# An Antibody Fv Against a Winged Helix-Turn-Helix Regulator

The most distinctive residue of this site is a lone aspartate, carried on a helix and set among arginines. Threonines, a methionine and an alanine line the helical surface around it, so a binder meets positive charge, one point of negative charge and a modest greasy patch. The target is a winged helix-turn-helix transcriptional regulator from Actinomycetes, a member of a class of DNA-binding proteins, and the sequence shown may be one domain of it.

Target: MLQVHEALHCDRGVSTLTAVTGQPAYQQVADDLRSKILNGTYPVEKETRLPSTTDLMAIYDVSSTVVRAAIRELRTEGVVAGQPGKGVYVIKAPSQPDIGPDALDRVENLEREVEQLRRRVADLETERGGSGPSGP

Starting design, heavy and light variable domains: VH: QVQLVQSGAEVKKPGASVKVSCKASGYTFTDHAITWVRQAPGQGLEWMGWIVPRYGIANYAQRLQGRVTMTTDTSTSTAYMELRSLRSDDTAVYYCARISHSSDYDEHLYFDPWGQGTLVTVSS VL: DIQMTQSPSSLSASVGDRVTITCRASQSIDDDLNWYQQKPGKAPKLLISAASTLQSGVPSRFSGSGSGTDFTLTISSLQPDDFATYYCQQTKSAPWTFGQGTKLEIK

Folding the sequences together gives this model.
Amino acid sequence: MLQVHEALHCDRGVSTLTAVTGQPAYQQVADDLRSKILNGTYPVEKETRLPSTTDLMAIYDVSSTVVRAAIRELRTEGVVAGQPGKGVYVIKAPSQPDIGPDALDRVENLEREVEQLRRRVADLETERGGSGPSGP
Amino acid sequence: QVQLVQSGAEVKKPGASVKVSCKASGYTFTDHAITWVRQAPGQGLEWMGWIVPRYGIANYAQRLQGRVTMTTDTSTSTAYMELRSLRSDDTAVYYCARISHSSDYDEHLYFDPWGQGTLVTVSS
Amino acid sequence: DIQMTQSPSSLSASVGDRVTITCRASQSIDDDLNWYQQKPGKAPKLLISAASTLQSGVPSRFSGSGSGTDFTLTISSLQPDDFATYYCQQTKSAPWTFGQGTKLEIK
């Protein structure tokens, strides 16, 4: 449970890619970039320039080959476009985000439910484990 | 004109530290990473590490991990490389270079331009 | 780490000669290969990026080819300004290693 929570909460500016899903690194980078476009970190309406290739390599701790593949995926989807010598710009919102606000909300709700259940189990264990009322 | 201008030559004793500066001009400093490369007399080029000014993230060659620190000052468009616990085999010309990207989509990395180099001599 | 091996380590040639320098990577680097020229007392100068892309201002007698592990720098007709040391460099994976260099001398 806690490991799933930590895997889904990427730190701002520093991301730890995970091998838990078996997903290739470039797809994880692309998915994270899609999430940042959707959550307003890189707003579509301002034609935001993405961090450079070296910025992204440093942020995600990956090779230029991985960054290149991630950007190519977003370009093929029509989400980003390049300008010669200027960089890569966001031009359209992603149509099918892998990690969106709904997924984060679901994780947060599940975390609350787990915390409540843990508290209830702890209460029940205290009431029953300390001394049982005479039963049967 | 994109330029990198480095600080002057230094003579150090073993055990000392050296900090080389690299002042960039002619481009937006935070748009490109800076890398450091050294060359011992009569030897080839040895990559030392790189730093991303926008985020302050640095990566070092494993041989130098623990002895090298790379920093930037974005207000002066200057990169710094500090090498500690100097040894005689650290005698070299130290170069900074801008990491540039090819083509329309920043697809390939190369070092252009380079600074003029800074000779650091370590002797007892 | 990806090792880059250049051949030859040195060579002598005459003005007008066709010169070929090779670079081999210890594993595939796709086309993430650069060539630099260095003259004594000077910083390296980029000649070719992405294995074959000639940089602006570099004479067309320089060309690069290859992908994967085997790469070639060719100077089609050697000029006096071309006597220097040449380095290949991979940028696929840090540490971004250089070849040991090829010294090109006047015969």
């Amino acid at each position: 449970m806690l490991q799933v929570h930590e895997a889904l909460h990427c730190d701002r500016g520093v991301s730890t890619l995970t091998a838990v899903t078996g997903q290739p690194a470039y797809q994880q980078v692309a998915d994270d970039l899609r999430s940042k476009i959707l959550n307003g970190t890189y707003p579509v309406e301002k034609e935001t320039r993405l961090p450079s290739t070296t910025d992204l390599m440093a942020i995600y701790d990956v090779s230029s080959t991985v960054v290149r593949a991630a950007i190519r995926e977003l370009r093929t989807e029509g989400v980003v476009a390049g300008q010669p010598g200027k960089g890569v710009y966001v031009i359209k919102a992603p149509s099918q985000p892998d990690i969106g606000p709904d997924a984060l909300d679901r994780v947060e709700n599940l975390e609350r439910e787990v915390e409540q259940l843990r508290r209830r189990v702890a209460d029940l264990e205290t009431e029953r484990g300390g001394s049982g009322p005479s039963g049967p | 004109q994109v330029q990198l201008v480095q600080s002057g030559a230094e003579v150090k004793k073993p055990g000392a530290s050296v900090k080389v500066s690299c002042k960039a001009s002619g481009y937006t400093f935070t748009d490109h990473a800076i890398t450091w490369v050294r060359q011992a007399p009569g030897q080839g080029l040895e990559w030392m590490g790189w730093i991303v000014p926008r985020y302050g993230i640095a990566n070092y060659a494993q041989r130098l991990q623990g002895r090298v620190t790379m920093t930037t000052d974005t207000s002066t468009s200057t990169a710094y490389m500090e090498l500690r616990s100097l040894r005689s085999d650290d005698t070299a010309v130290y170069y900074c270079a801008r990491i540039s990207h090819s083509s329309d989509y920043d697809e390939h990395l190369y070092f252009d331009p380079w600074g003029q180099g800074t000779l650091v001599t370590v002797s007892s | 780490d990806i090792q880059m091996t250049q051949s030859p380590s040195s060579l002598s040639a005459s003005v007008g000669d066709r010169v070929t320098i090779t670079c081999r990577a210890s594993q595939s680097i796709d086309d993430d290969l650069n060539w630099y020229q260095q003259k004594p007392g000077k910083a390296p100068k980029l000649l070719i990026s992405a294995a074959s892309t000639l940089q602006s201002g570099v004479p067309s007698r320089f060309s690069g080819s290859g992908s994967g592990t085997d790469f070639t720098l060719t100077i089609s007709s050697l000029q006096p300004d071309d006597f220097a040391t040449y380095y290949c460099q991979q940028t696929k994976s840090a540490p971004w290693t250089f070849g040991q260099g090829t010294k090109l001398e006047i015969k």

Numbering is sequential along each chain, not an antibody scheme. The structures and the binding outcomes below were all computed; none was measured.

In the starting model, heavy W50, I99 and L109 sat against target T54, with W50 and L109 also reaching target M57. Heavy Y55 lay over target D55 and I59. Acidic side chains answered the arginines: heavy D31 paired with target R49, and light D32 with target R68. Each mutant below carried one mutation and was compared with the reference, the best design up to that point.

## Heavy R54->F

As far as binding the target goes, R54->F was predicted to be neutral, and the starting design remained the reference. Heavy R54, in CDR-H2, formed a salt bridge with target D55 but also lay near target R49, which carries the same charge. F54 made no lasting contact, while neighboring heavy V52 shifted its packing from target D55 to T54. Losing the attraction and the repulsion together may have roughly balanced out.

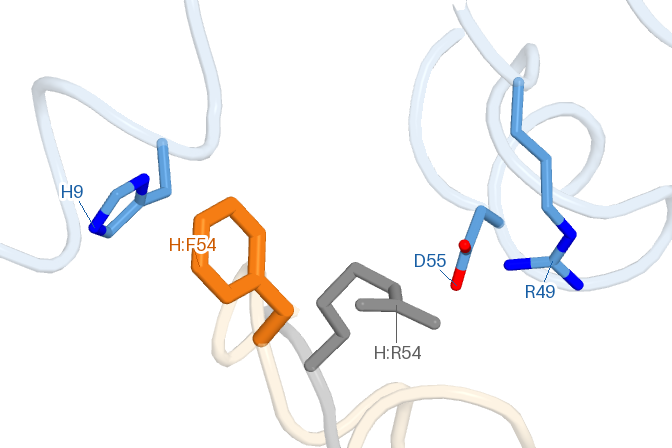
Heavy R54->F, with the old side chain in gray, the new one in orange and target residues H9, R49 and D55 in blue. The close-ups each come from a single predicted structure, whose polar contacts are dashed; a bond that most other predictions lack is treated as absent in the text.

## Heavy Y105->N

With Y105->N introduced, the predicted affinity of the binder for the target held steady, so the reference did not change. Heavy Y105, in CDR-H3, rested its ring against target R75, A81 and G82. The smaller, polar N105 kept only a slight touch on target R72 and R75. The lost packing apparently contributed little in this background.

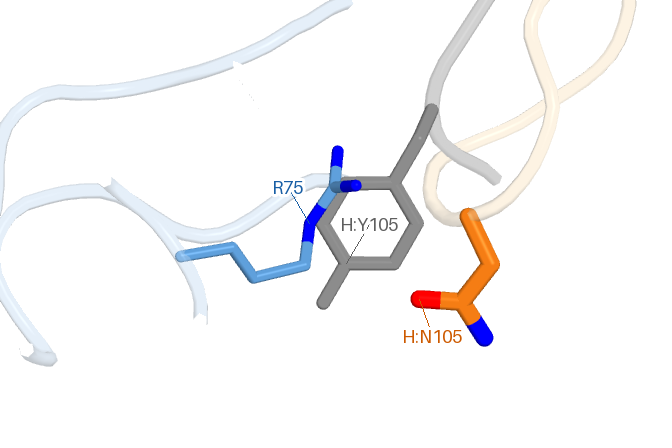
Heavy Y105->N near target R75, with the old binder laid onto the new pose.

## Heavy Y105->L

When Y105->L was applied, contact with the target was expected to persist at about the same strength, and the reference stayed in place. L105 still packed against target R75, and its backbone hydrogen-bonded to that residue, but the contacts of Y105 with target A81 and G82 were gone. A greasy side chain probably replaced enough of the ring's packing to leave the balance unchanged.

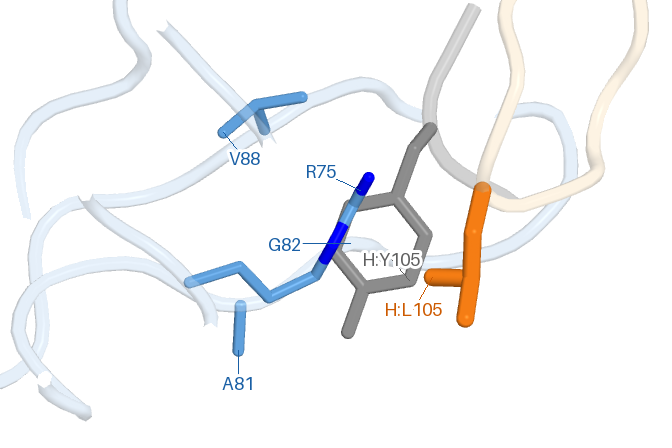
Heavy Y105->L, with target residues R75, A81, G82 and V88.

## Heavy Y55->R

As far as binding the target goes, Y55->R was predicted to be strongly detrimental, and it was not kept. Heavy Y55, in CDR-H2, had packed over target D55 and I59. For R55 the model found no placement it could trust, so no new contacts can be read. An arginine might seem suited to target D55, but it gives up the aromatic ring and adds positive charge to a site already rich in it, which may be why the mutant fared so poorly.

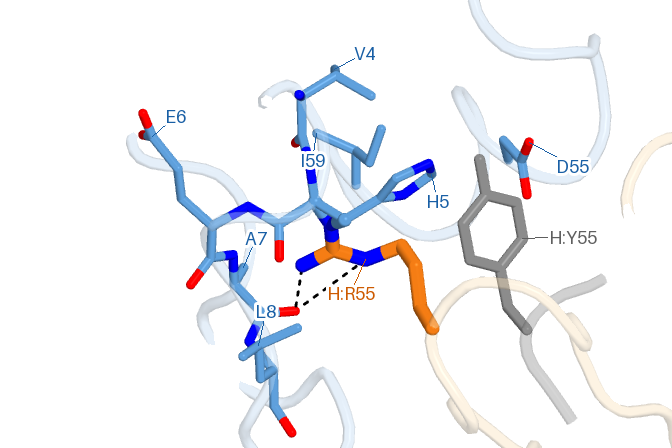
Heavy Y55->R, with target residues V4, H5, E6, A7, L8, D55 and I59.

## Heavy I99->D

With I99->D introduced, the predicted affinity of the binder for the target fell sharply, and the reference was retained. Heavy I99, in CDR-H3, had packed against target T54. The D99 mutant gave no reliable pose, so its contacts are unknown. A likely reason is that a charged carboxylate is a poor substitute for a greasy side chain in a packed contact.

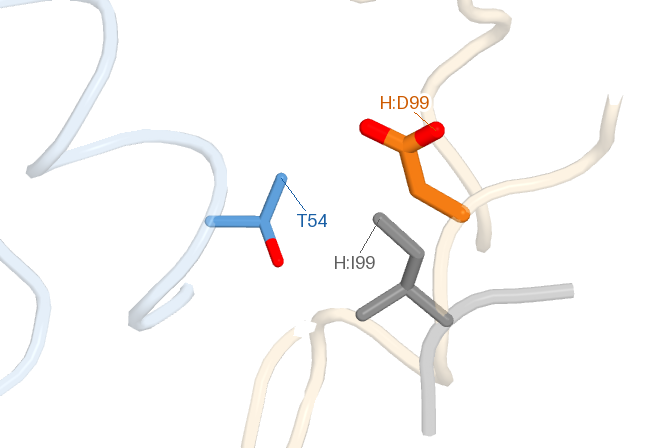
Heavy I99->D at target T54.

## Heavy H108->Y

When H108->Y was applied, contact with the target was expected to strengthen, and this mutant became the new reference. Heavy H108, in CDR-H3, only grazed target R68, and Y108 did much the same. The changes appeared elsewhere: heavy H101 gained a hydrogen bond to target T54, and heavy R54 no longer lay close to target R49. These shifts may have helped, but the contacts of Y108 itself do not explain the gain.

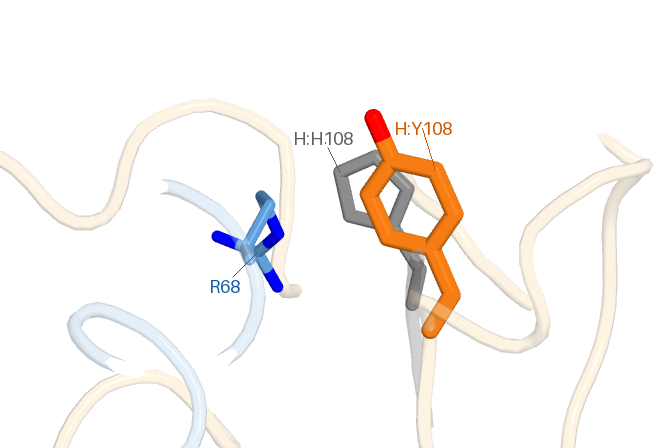
Heavy H108->Y beside target R68.

## Heavy A33->V

As far as binding the target goes, A33->V was predicted to be strongly detrimental, and it was set aside. Heavy A33, in CDR-H1, packed its small methyl group against target T54. With V33 the model again reached no dependable pose. Both residues are nonpolar, so the added bulk is the likelier problem.

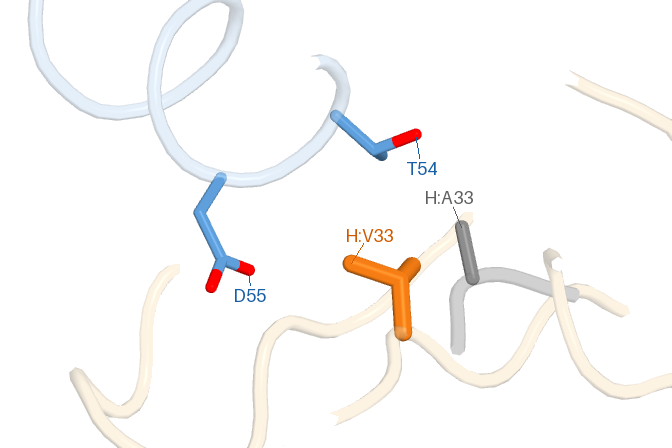
Heavy A33->V, with target residues T54 and D55.

## Heavy D106->V

With D106->V introduced, the predicted affinity of the binder for the target fell, and the reference was unchanged. Heavy D106, in CDR-H3, had hydrogen-bonded to target T53 through its backbone. V106 packed against target T53 without that bond. Heavy H101 also lost its hydrogen bond to target T54, and heavy R54 returned to the neighborhood of target R49. The lost hydrogen bonds probably outweighed the new greasy contact.

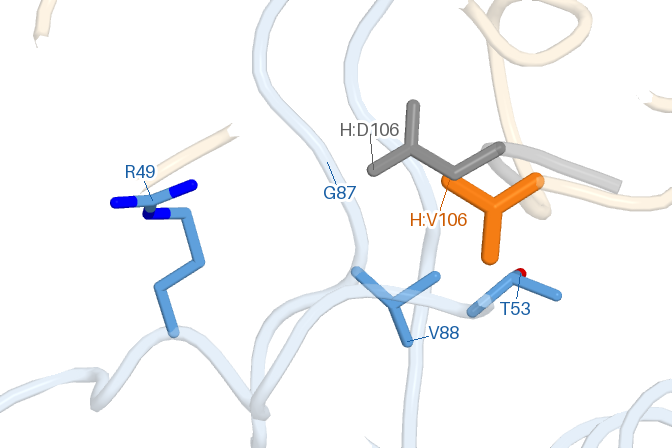
Heavy D106->V, with target residues R49, T53, G87 and V88.

## Heavy Y105->S

When Y105->S was applied, contact with the target was expected to weaken, and the reference was kept. Y105 packed on target R75, A81 and G82 and hydrogen-bonded to the backbone of G82; S105 kept only a backbone hydrogen bond to target R75. Nearby, the hydrogen bonds from heavy H101 to target T54 and from the heavy D106 backbone to target T53 disappeared, as did the packing of heavy L109 on T54. Serine was probably too small to fill the ring's place. Asparagine had been tolerated here, but before Y108 was present, so the two results are not directly comparable.

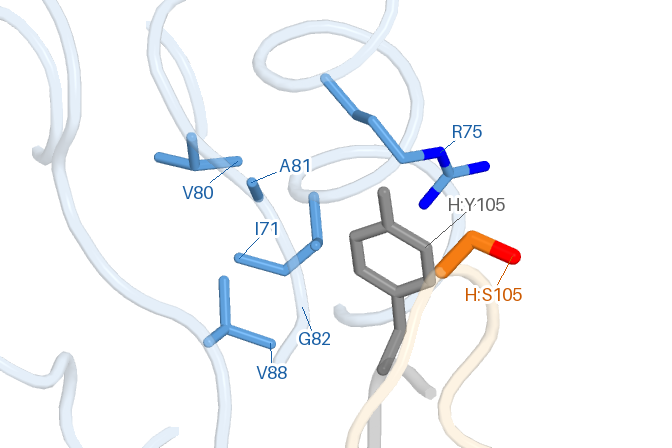
Heavy Y105->S, with target residues I71, R75, V80, A81, G82 and V88.

## Heavy L109->Q

As far as binding the target goes, L109->Q was predicted to be neutral, and it was not carried forward. Heavy L109, in CDR-H3, packed on target T54, M57 and S64, whereas Q109 moved to target T53. Heavy A33 lost its contact with target T54, V52 its contact with A58, and R54 its salt bridge with D55. In exchange, heavy W50 reached target A58, Y55 reached P51 and I57 reached I59. These gains and losses seem to have offset one another.

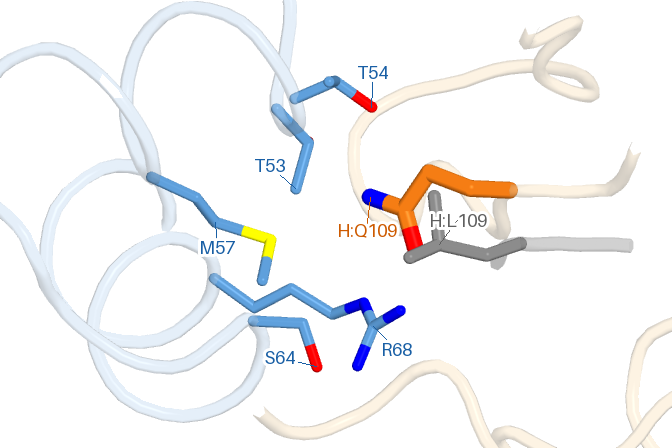
Heavy L109->Q, with target residues T53, T54, M57, S64 and R68.

## Heavy D106->G

With D106->G introduced, the predicted affinity of the binder for the target held steady, and the reference stood. G106 kept the backbone hydrogen bond to target T53 that V106 had lost. Heavy H101 added packing on target T54, though heavy R54 again came near target R49. The comparison suggests that the backbone bond matters more here than the aspartate side chain.

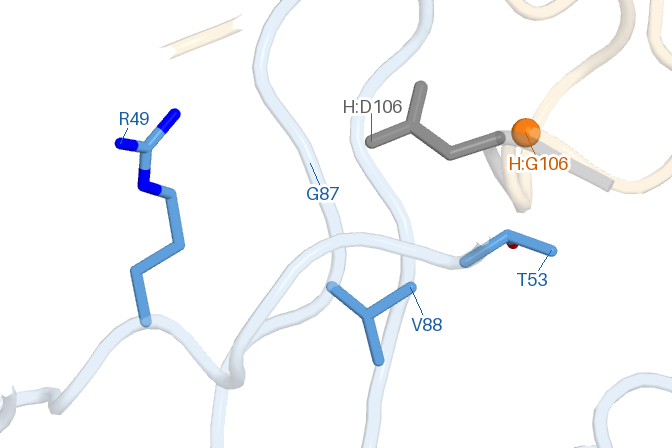
Heavy D106->G, with target residues R49, T53, G87 and V88.

## Light K92->R

When light K92->R was applied, contact with the target was expected to persist nearly unchanged, and the reference was not replaced. Light K92, in CDR-L3, packed on target T65. R92 kept that packing and added a hydrogen bond to T65, but it also placed its positive charge near target R68. The new bond and the new repulsion may have canceled.

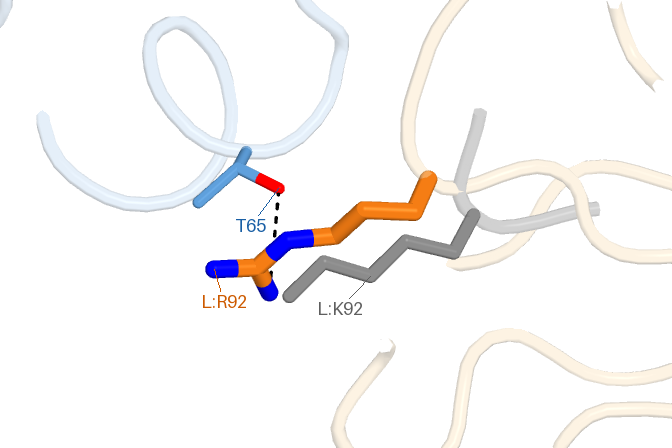
Light K92->R at target T65.

## Heavy L109->P

As far as binding the target goes, L109->P was predicted to be beneficial, and it became the new reference, joining Y108. P109 made only slight contact with target T54, giving up the leucine's packing on T54, M57 and S64. Heavy W50, Y55 and I57 gained target A58, P51 and I59 respectively, while contacts from heavy A33, W50 and V52 to T54, M57 and A58 were lost. Q109 brought the same gains without a predicted benefit, so they cannot account for the improvement alone. Proline's rigidity may have steadied the loop.

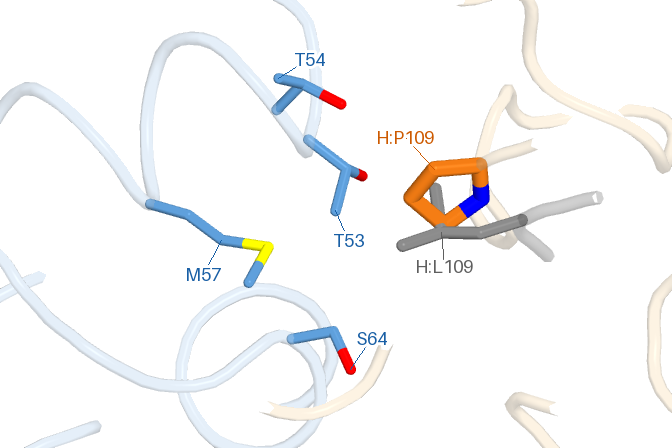
Heavy L109->P, with target residues T53, T54, M57 and S64.

## Heavy E107->R

With E107->R introduced, the predicted affinity of the binder for the target fell, and the mutation was not kept. Heavy E107, in CDR-H3, formed a salt bridge with target R75, packed on target R68 and hydrogen-bonded to R68 through its backbone. R107 preserved both contacts with R68 but lost the salt bridge. Reversing the charge beside target arginines probably turned attraction into repulsion.

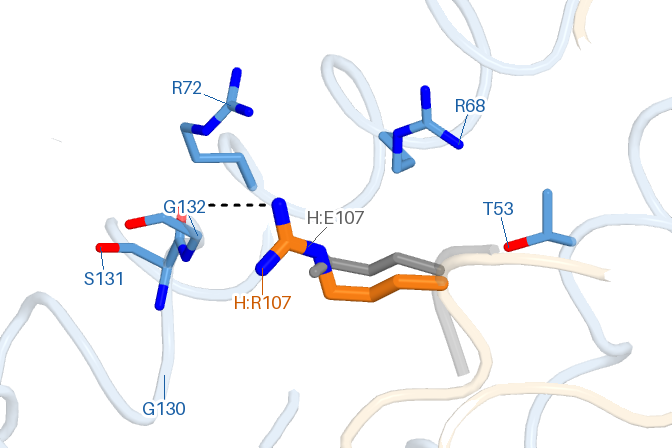
Heavy E107->R, with target residues T53, R68, R72, G130, S131 and G132 and the old binder laid onto the new pose.

## Heavy Y55->K

When Y55->K was applied, contact with the target was expected to weaken, and the reference remained. Heavy Y55 now packed on target P51 and D55; K55 settled against nothing. As with R55, the ring was lost and a positive charge added, and either change could be responsible.

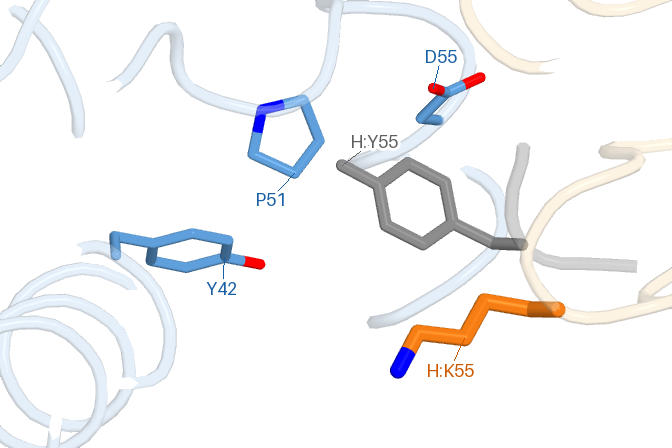
Heavy Y55->K, with target residues Y42, P51 and D55.

## Heavy N59->S

As far as binding the target goes, N59->S was predicted to be neutral, and the reference was left as it was. Heavy N59, in CDR-H2, brushed target R12 and A58, and S59 held no stable contact. With so little contact to lose, a small effect is unsurprising.

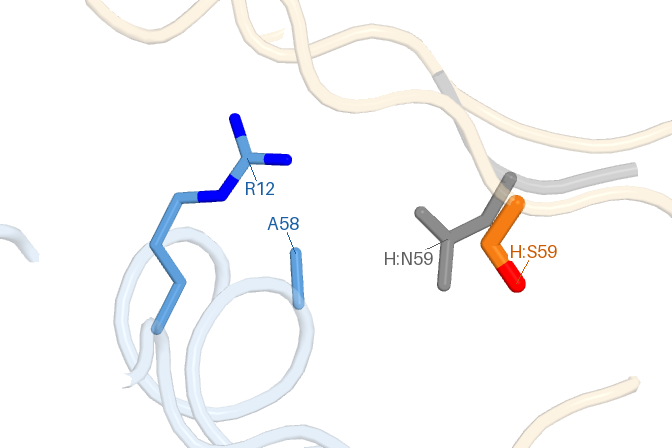
Heavy N59->S, with target residues R12 and A58.

## The final design

The best design overall was the starting antibody with heavy H108->Y + L109->P, predicted to bind far better than the start. Its interface was modelled with moderate confidence.

Final design: VH: QVQLVQSGAEVKKPGASVKVSCKASGYTFTDHAITWVRQAPGQGLEWMGWIVPRYGIANYAQRLQGRVTMTTDTSTSTAYMELRSLRSDDTAVYYCARISHSSDYDEYPYFDPWGQGTLVTVSS VL: DIQMTQSPSSLSASVGDRVTITCRASQSIDDDLNWYQQKPGKAPKLLISAASTLQSGVPSRFSGSGSGTDFTLTISSLQPDDFATYYCQQTKSAPWTFGQGTKLEIK

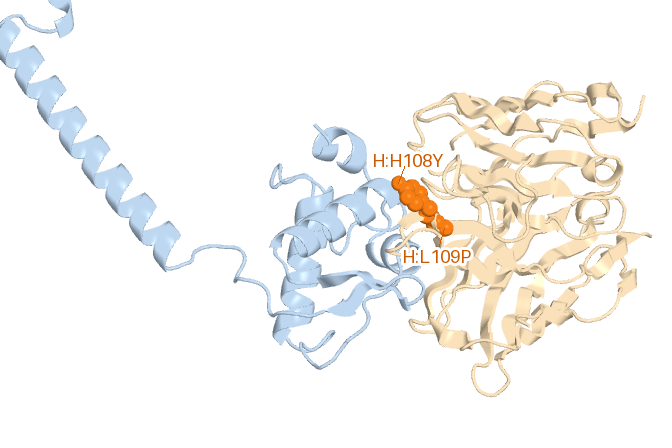
The whole final complex, with the target in pale blue, the binder in pale orange and the side chains that differ from the start as orange spheres.

## What this target wants from a binder

The predictions favor a greasy and aromatic heavy-chain core over the target helix bearing T54 and A58. Heavy position 99 wants a nonpolar side chain against T54, and aspartate should be avoided there. Position 55 favors tyrosine over target P51 and D55; both lysine and arginine fared worse. Position 33 should stay small, since valine was strongly disfavored. Heavy W50, V52 and I57 belong to the same modelled surface but were never varied.

Around target R68 and R75, the predictions favor acid. Heavy E107 is the tested case, and arginine there was unfavorable. Light D30 and D32, both paired with R68 in the final model, and heavy D31, paired with R49, fit the same pattern, though none was tested.

In CDR-H3, position 106 appears to need its backbone hydrogen bond to target T53 more than any particular side chain: glycine kept the bond and was tolerated, while valine lost it and fared worse. Position 105 accepted leucine and asparagine in the starting background, but serine was unfavorable once Y108 was present, so tyrosine is the cautious choice. Tyrosine at 108 and proline at 109 were both favored, for reasons the contacts only partly reveal. Heavy positions 54 and 59 and light position 92 each tolerated the one substitution tried, which makes them reasonable places for further variation.